# Mutating a minibinder against a bacterial nuclear transport factor 2 family protein

Target sequence: MAQQLTAEEQEVLDVFQSFLNGMQERRPASLLEMVLPDGMMTRVSNGEVRQLTIAALLDIFPKDGTSVLEERIYDPIVRTEGDIAVIWCAYDFRVDGEIRHSGTNIVSLARVDGRWLISGLSDTARYPSASAA

Starting minibinder: MKKLYEIDIDDIDLDLPDDDKELFLQGLKALVRSAKKKGRPLTEKELKSFIDFIVELMAIDFDARGELKDKEEEEEAKKKMKEELMRLFKKAN

Predicted structure:
């Protein structure tokens, strides 16, 4: 069942990993180059769908926040066909080394002029203390 | 006629330390900048999505600082931040 990623699948995954690394390094200019201009972020939580472009998400991301942010991904499944790709992975999101929430990422990508660009990012989020209420 | 650069942390009607008010002000500036980039007024749904994402990002830092002790307090704080962000956005636009 589980197999190593092909070279192309690894290239696709590396794009997403680079995007995540750039988020924690707060380098929005380089992240914009990795995304289709109208690439969308979609979050589904509490029965509501919220969307904005990834470019807008990068623009609103706090630059002067003091917390160290990290998203770790796990067990990625990567599929490609021609010039499209998808990544499905588990993740946890950490703030100053402690998990704040975890969930699933679904990432869509398109190859444009020989480069893989993110076209969409959807996620879920589960919070450690949500069930205690 | 309202201008974003005329709003500072003293205009923020939230019970927050100054460092947290600076983070809030940064979020407001990003909201106004993103709205201008559209080249048209944001729809109500777009504006709510922007505000919701901005407030979620701020809540992450506030929770990490120990300022949000449970879900009820977090939801109350987020509600106040959304209302204040909307108020100041309308004042700046």
């Amino acid at each position: 069942m589980a197999q190593q990623l092909t070279a192309e699948e690894q290239e696709v995954l590396d794009v997403f990993q680079s995007f995540l690394n750039g988020m924690q390094e707060r380098r929005p200019a380089s992240l914009l180059e990795m995304v289709l201009p109208d690439g969308m972020m979609t979050r589904v939580s509490n029965g509501e769908v919220r969307q904005l472009t990834i470019a807008a998400l990068l623009d609103i991301f706090p630059k002067d926040g003091t917390s160290v942010l990290e998203e770790r991904i796990y067990d990625p499944i990567v599929r490609t066909e021609g010039d499209i790709a998808v990544i499905w992975c588990a993740y946890d999101f950490r703030v100053d080394g402690e998990i704040r929430h975890s969930g699933t990422n679904i990432v869509s990508l398109a190859r444009v002029d020989g480069r893989w660009l993110i076209s969409g990012l959807s996620d879920t989020a589960r919070y450690p203390s949500a069930s205690a209420a | 006629m309202k201008k974003l650069y005329e709003i500072d942390i003293d205009d923020i009607d939230l019970d927050l330390p100054d460092d947290d008010k600076e983070l809030f002000l940064q979020g407001l500036k990003a909201l106004v900048r993103s709205a201008k980039k559209k080249g048209r007024p944001l729809t109500e749904k777009e504006l709510k999505s922007f505000i919701d994402f901005i407030v979620e990002l701020m809540a992450i830092d506030f929770d990490a600082r120990g300022e949000l002790k449970d879900k009820e307090e977090e939801e109350e704080a987020k509600k106040k931040m959304k209302e204040e962000l909307m108020r100041l956005f309308k004042k700046a636009n």

All structures and binding outcomes here were computed, and none was measured experimentally.

## Round 1: L57F

Binder L57, in helix 3, packed against target I60, F61 and P62. Predicted binding with L57F improved, and this variant became the template, the design on which further mutations were made. The phenylalanine kept those contacts and also reached target L57, probably because its larger ring covered the hydrophobic patch more fully.

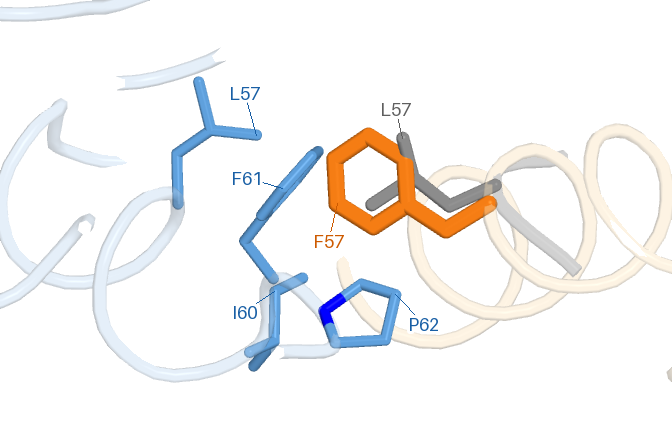
L57F beside target L57, I60, F61 and P62, with the old side chain gray, the new one orange and target residues blue. In every panel, a dashed line is a polar contact in that particular model; the text counts only contacts that most of the models share.

## Round 2: F53P/A64T

In helix 3, binder F53 lay against target M41, R43, R50, L52 and L57, while binder A64 grazed target S67, V95 and D96. For predicted binding, F53P/A64T was very harmful. No reliable complex emerged. Proline may have both disrupted the helix and removed broad packing, although threonine could have contributed.

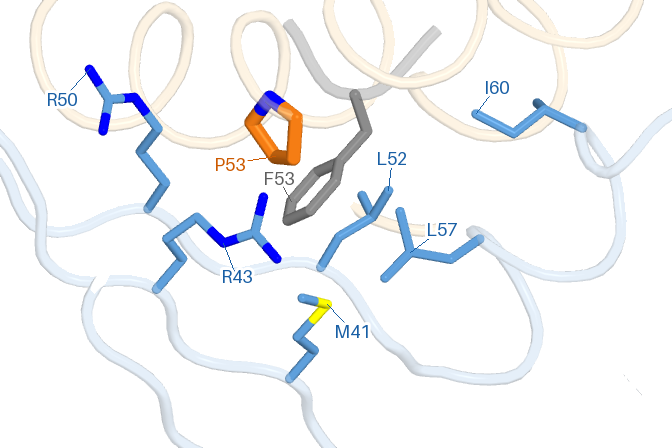
F53P with target M41, R43, R50, L52, L57 and I60.

## Round 3: A30Y/E56A

Binder A30, in helix 2, touched target I60. Binder E56 formed a salt bridge with target R100 and a hydrogen bond with target Y127. With A30Y/E56A, predicted binding weakened sharply. The binder could not be placed with confidence. Tyrosine may have crowded a tight site, and alanine could supply neither polar interaction.

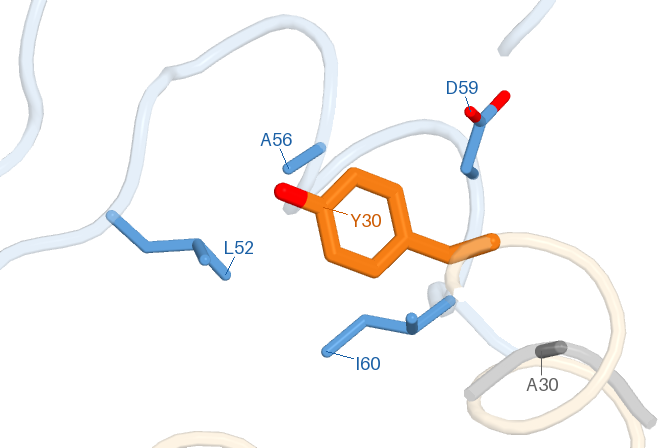
A30Y near target L52, A56, D59 and I60.

## Round 4: K48E/D61G/K71H/K78R

Binder D61 made a salt bridge with target R26 and a hydrogen bond with target S67. Binder K48 and K78 sat near the like charges of target R50 and R100, respectively, and binder K71 had no stable partner. When K48E/D61G/K71H/K78R was made, computed binding was much poorer.

Neither E48 nor G61 of the binder held a contact, its H71 grazed target A130, and its R78 remained near target R100. Losing the aspartate's interactions was a plausible cause, though not an isolated one.

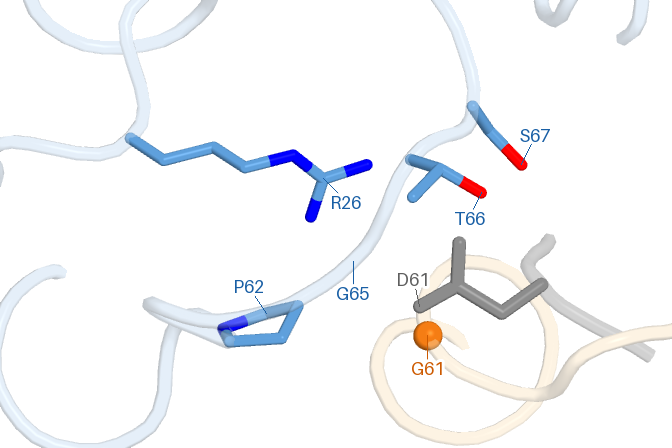
D61G beside target R26, P62, G65, T66 and S67.

## Round 5: R33Y/F50G/D52S/F53Q

Binder R33 and D52 formed salt bridges with target D59 and R50, respectively. Binder F50 rested on target L52, A56 and I60, and binder F53 on the patch around target M41. For the R33Y/F50G/D52S/F53Q variant, predicted affinity declined steeply. Its placement was uncertain, perhaps because charge pairing and aromatic packing were removed together.

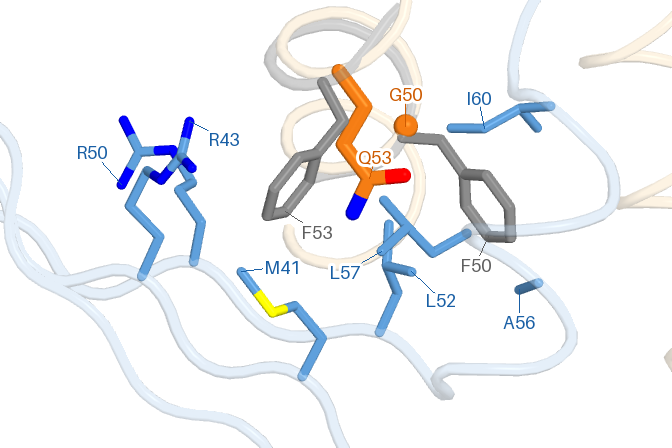
F53Q and F50G, laid onto the template's pose, near target M41, R43, R50, L52, A56, L57 and I60.

## Round 6: K48R/D52E/F57R/D61N

Binder K48 and D52 lay near target R50, binder F57 covered the patch around target F61, and binder D61 paired with target R26. Variant K48R/D52E/F57R/D61N gave a large loss in predicted affinity. No dependable binding mode remained. Arginine at binder position 57 probably suited the nonpolar surface poorly, and neutral asparagine could not form a salt bridge.

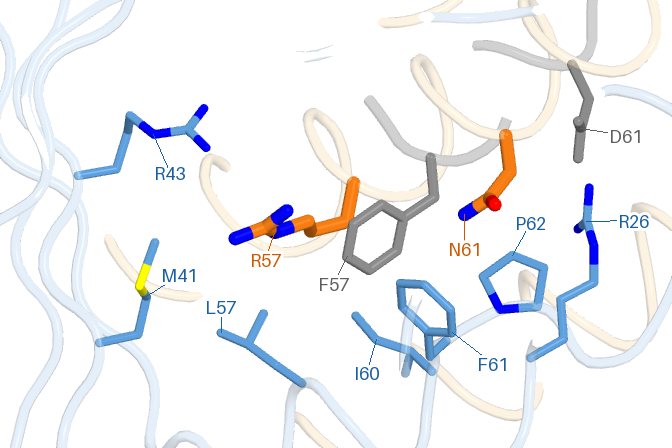
F57R and D61N near target R26, L57, I60, F61 and P62.

## Round 7: S49Y/F53I

Binder S49 touched target R50 and hydrogen-bonded to the backbone of target Q51, while binder F53 spanned target M41, R43, R50, L52 and L57. Predicted binding with S49Y/F53I worsened greatly. Tyrosine still touched target R50 but lacked the hydrogen bond, and isoleucine reached only target L52 and I60. Either loss could have mattered.

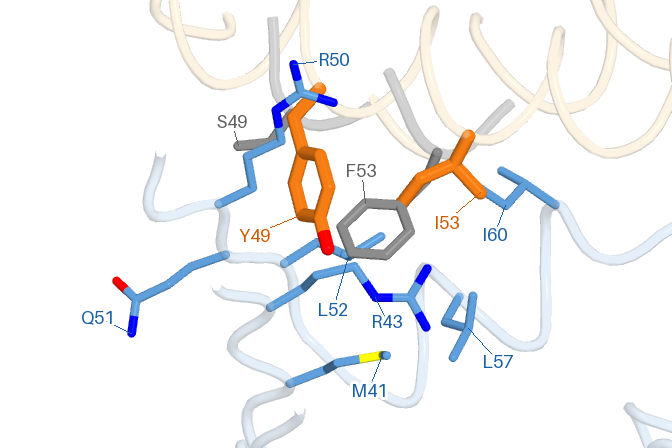
F53I and S49Y with target M41, R43, R50, Q51, L52, L57 and I60.

## Round 8: A64L

Binder A64 only brushed target S67, V95 and D96. For predicted binding, A64L was inconsequential, and it was not retained. Leucine found no lasting contact, suggesting that this polar edge offered little to a larger hydrophobic group.

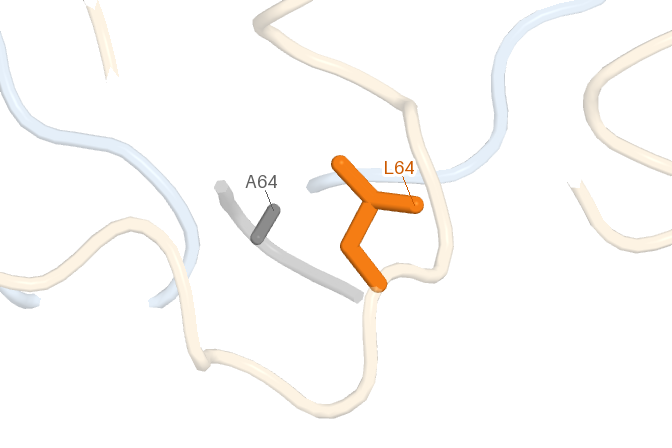
A64L, with the old binder laid onto the new pose and no target residue close enough to draw.

## Round 9: S34V/S49D

Binder S34, in helix 2, hydrogen-bonded to target D59, and binder S49 to the backbone of target Q51. With S34V/S49D, predicted binding improved, and the pair entered the template.

Valine traded its predecessor's hydrogen bond for packing on target D59 and I60. Aspartate kept the backbone bond and lay against target R50, where a negative charge may have helped. Binder K45 also gained a hydrogen bond to the backbone of target V49, although binder F50 lost some packing. The contributions of the two mutations were not separated.

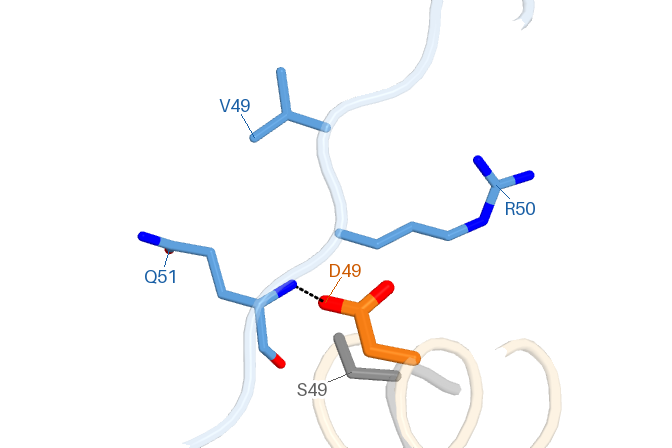
S49D beside target V49, R50 and Q51.

## Round 10: M58L/D61E/F62L/A64S

Binder D61 now paired with target R26, touched target G65 and hydrogen-bonded to target T66 and S67. Binder M58, F62 and A64 had no persistent contacts. When M58L/D61E/F62L/A64S was made, computed binding was better, so all four mutations were carried forward.

Glutamate preserved the aspartate's interactions, and neither leucine engaged the target. Serine packed against target S67 and hydrogen-bonded to target D96. A small hydroxyl group plausibly suited this polar edge, but it was never tested alone.

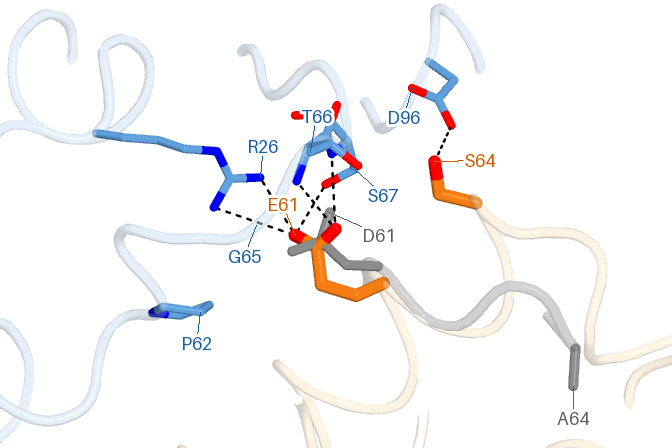
D61E and A64S with target R26, P62, G65, T66, S67 and D96.

## Round 11: D52Q/F57I

Binder D52 formed a salt bridge with target R50, and binder F57 contacted target L57, I60, F61 and P62. For the D52Q/F57I variant, predicted affinity declined. Glutamine touched the arginine without pairing charges, and isoleucine fell short of target L57, as leucine had originally. New contacts elsewhere apparently did not compensate.

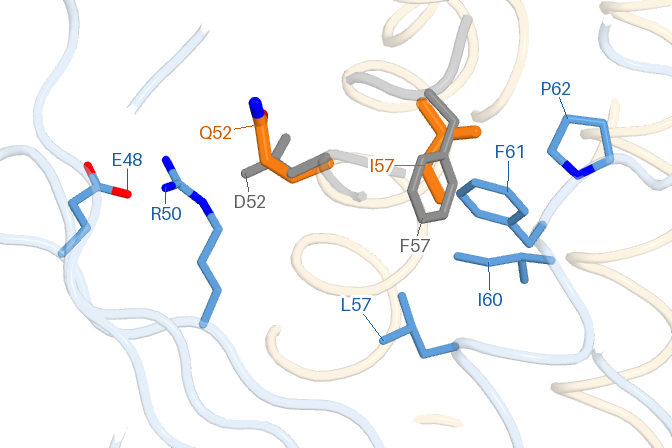
F57I and D52Q near target E48, R50, L57, I60, F61 and P62.

## Round 12: E83K

Binder E83, in helix 4, made no regular contact with the target. Variant E83K left predicted affinity about level and was not adopted. Lysine also found no partner, so the charge reversal probably lay too far from the interface to matter.

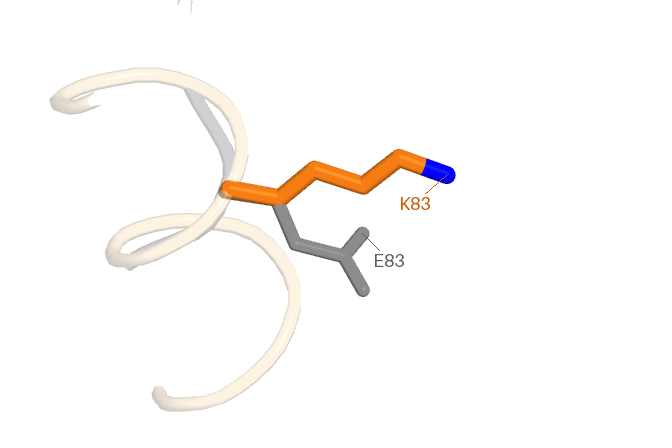
E83K, with no target residue close enough to draw.

## Round 13: F53L/F57Y/A59T/S64F

Binder F53 and F57 covered the patches around target M41 and F61. Binder A59 grazed target R100, and binder S64 hydrogen-bonded to target D96. Predicted binding with F53L/F57Y/A59T/S64F worsened markedly.

Tyrosine kept the ring's contacts, and threonine gained a hydrogen bond to target R100. However, leucine touched only target L52 and I60, and binder F64 had no steady partner. These losses may have outweighed the new bond.

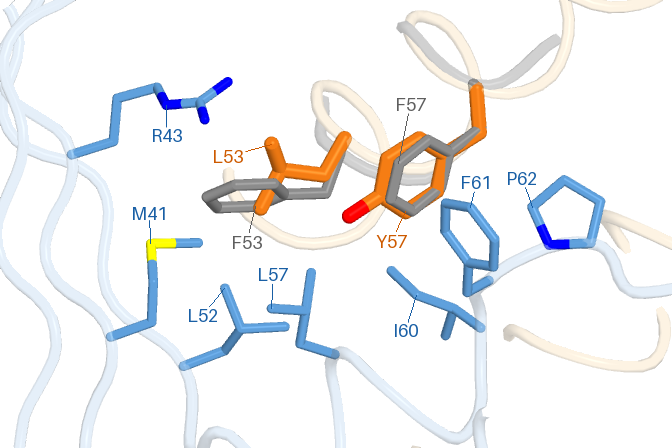
F53L and F57Y with target M41, R43, L52, L57, I60, F61 and P62.

## Round 14: K71I

Binder K71, in helix 4, made glancing contact with target Y127. For predicted binding, K71I made little difference, and the template stayed unchanged. Isoleucine packed on target S129, but this peripheral contact seemed to add little.

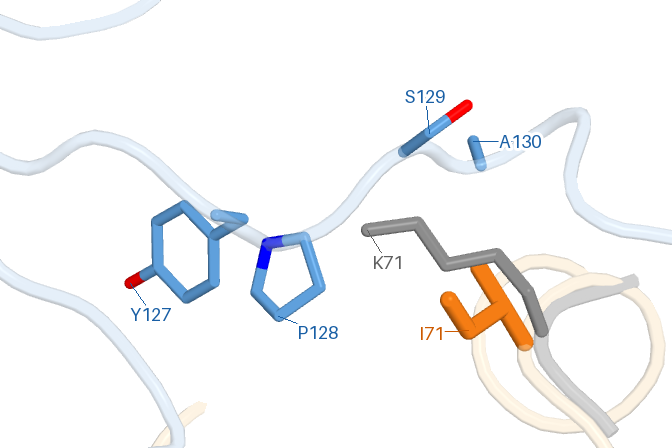
K71I near target Y127, P128, S129 and A130.

## Round 15: F53V/A59V

Binder F53 packed on target M41, R43, R50, L52 and L57, and binder A59 brushed target R100. With F53V/A59V, predicted binding held steady, and the pair was not kept.

Binder V53 retained only target R50 and L52, while binder V59 still just brushed target R100. Binder F50 gained packing on target A56, but other contacts disappeared. The contacts did not explain this tolerance, which showed that the ring at binder position 53 was not indispensable in the predictions.

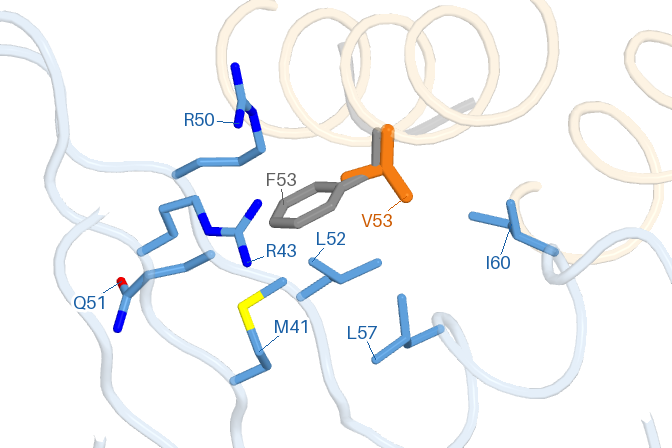
F53V with target M41, R43, R50, Q51, L52, L57 and I60.

## Round 16: F53L/A59R/D63Y/K71I

Binder F53 covered the patch around target M41, binder A59 and D63 skimmed target R100, and binder K71 skimmed target Y127. When F53L/A59R/D63Y/K71I was made, computed binding was far poorer.

Leucine kept only target L52, and isoleucine grazed target S129. The new tyrosine packed on target R100, and the new arginine brought a like charge beside it. Binder E56 and I60 both lost their hold on that target residue, suggesting that repulsion or crowding had added to the reduced packing.

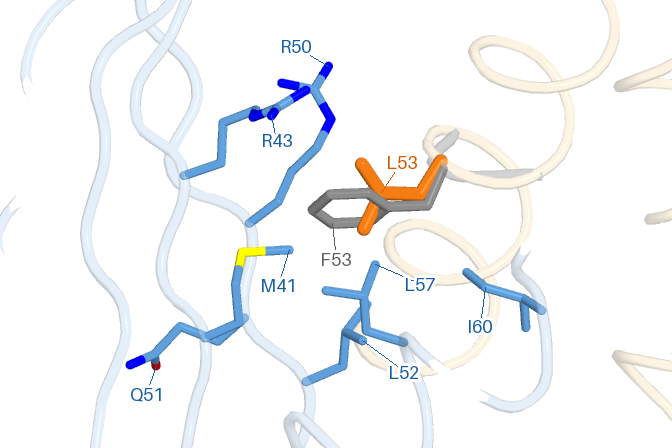
F53L with target M41, R43, R50, Q51, L52, L57 and I60.

## Round 17: K37I/E61G

Binder K37 formed a salt bridge with target D59. Binder E61 formed one with target R26 and hydrogen-bonded to target T66 and S67. For the K37I/E61G variant, predicted affinity fell sharply. No trustworthy complex was obtained, probably because neither replacement could pair with a charge, and glycine may also have loosened helix 3.

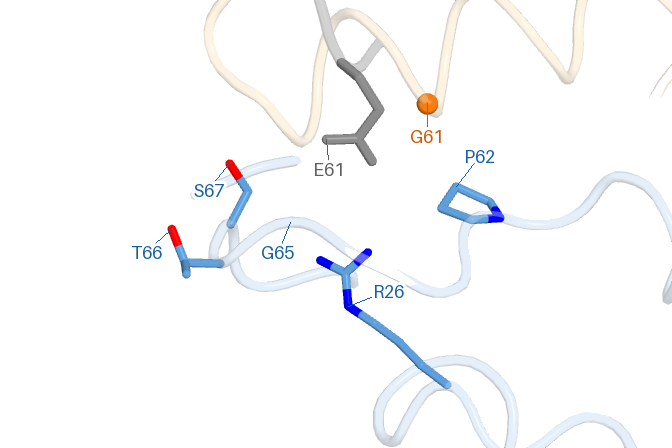
E61G beside target R26, P62, G65, T66 and S67.

## The resulting design

The best design was the template from round 10, carrying S34V/S49D/L57F/M58L/D61E/F62L/A64S. It had a confidently modelled interface and far better predicted binding than the starting minibinder.

Final sequence: MKKLYEIDIDDIDLDLPDDDKELFLQGLKALVRVAKKKGRPLTEKELKDFIDFIVEFLAIELDSRGELKDKEEEEEAKKKMKEELMRLFKKAN

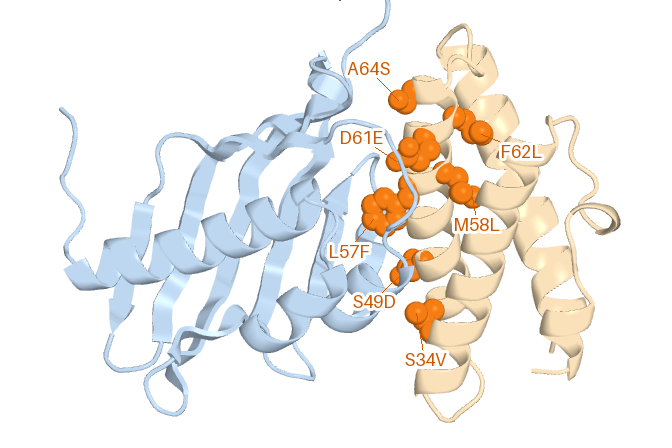
The final complex, with the target pale blue, the binder pale orange and the mutated side chains as orange spheres.

## What the target wants from a binder

The predictions favored a hydrophobic center. Binder F57 against target L57, I60, F61 and P62 had the clearest support, since that mutation was tested alone. Binder A30, V34 and I54 supplied compact nonpolar groups around target I60, and binder I60 covered target F93 and V95. Phenylalanine packed most broadly at binder position 53, although valine was tolerated alongside A59V.

Around this center, the predictions favored complementary charges: binder R33 and K37 for target D59, binder D52 for target R50, binder E56 for target R100, and an acid at binder position 61 for target R26. Short polar side chains, binder D49 and S64, provided hydrogen bonds to target Q51 and D96.

Predicted binding suffered in variants that removed these charge pairs, put proline or glycine into helix 3, placed tyrosine at binder position 30 or 49, or introduced arginine at binder position 57 or 59. These warnings came from combined mutations, so individual blame remained uncertain. The substitutions at peripheral binder positions 71 and 83 offered no predicted gain.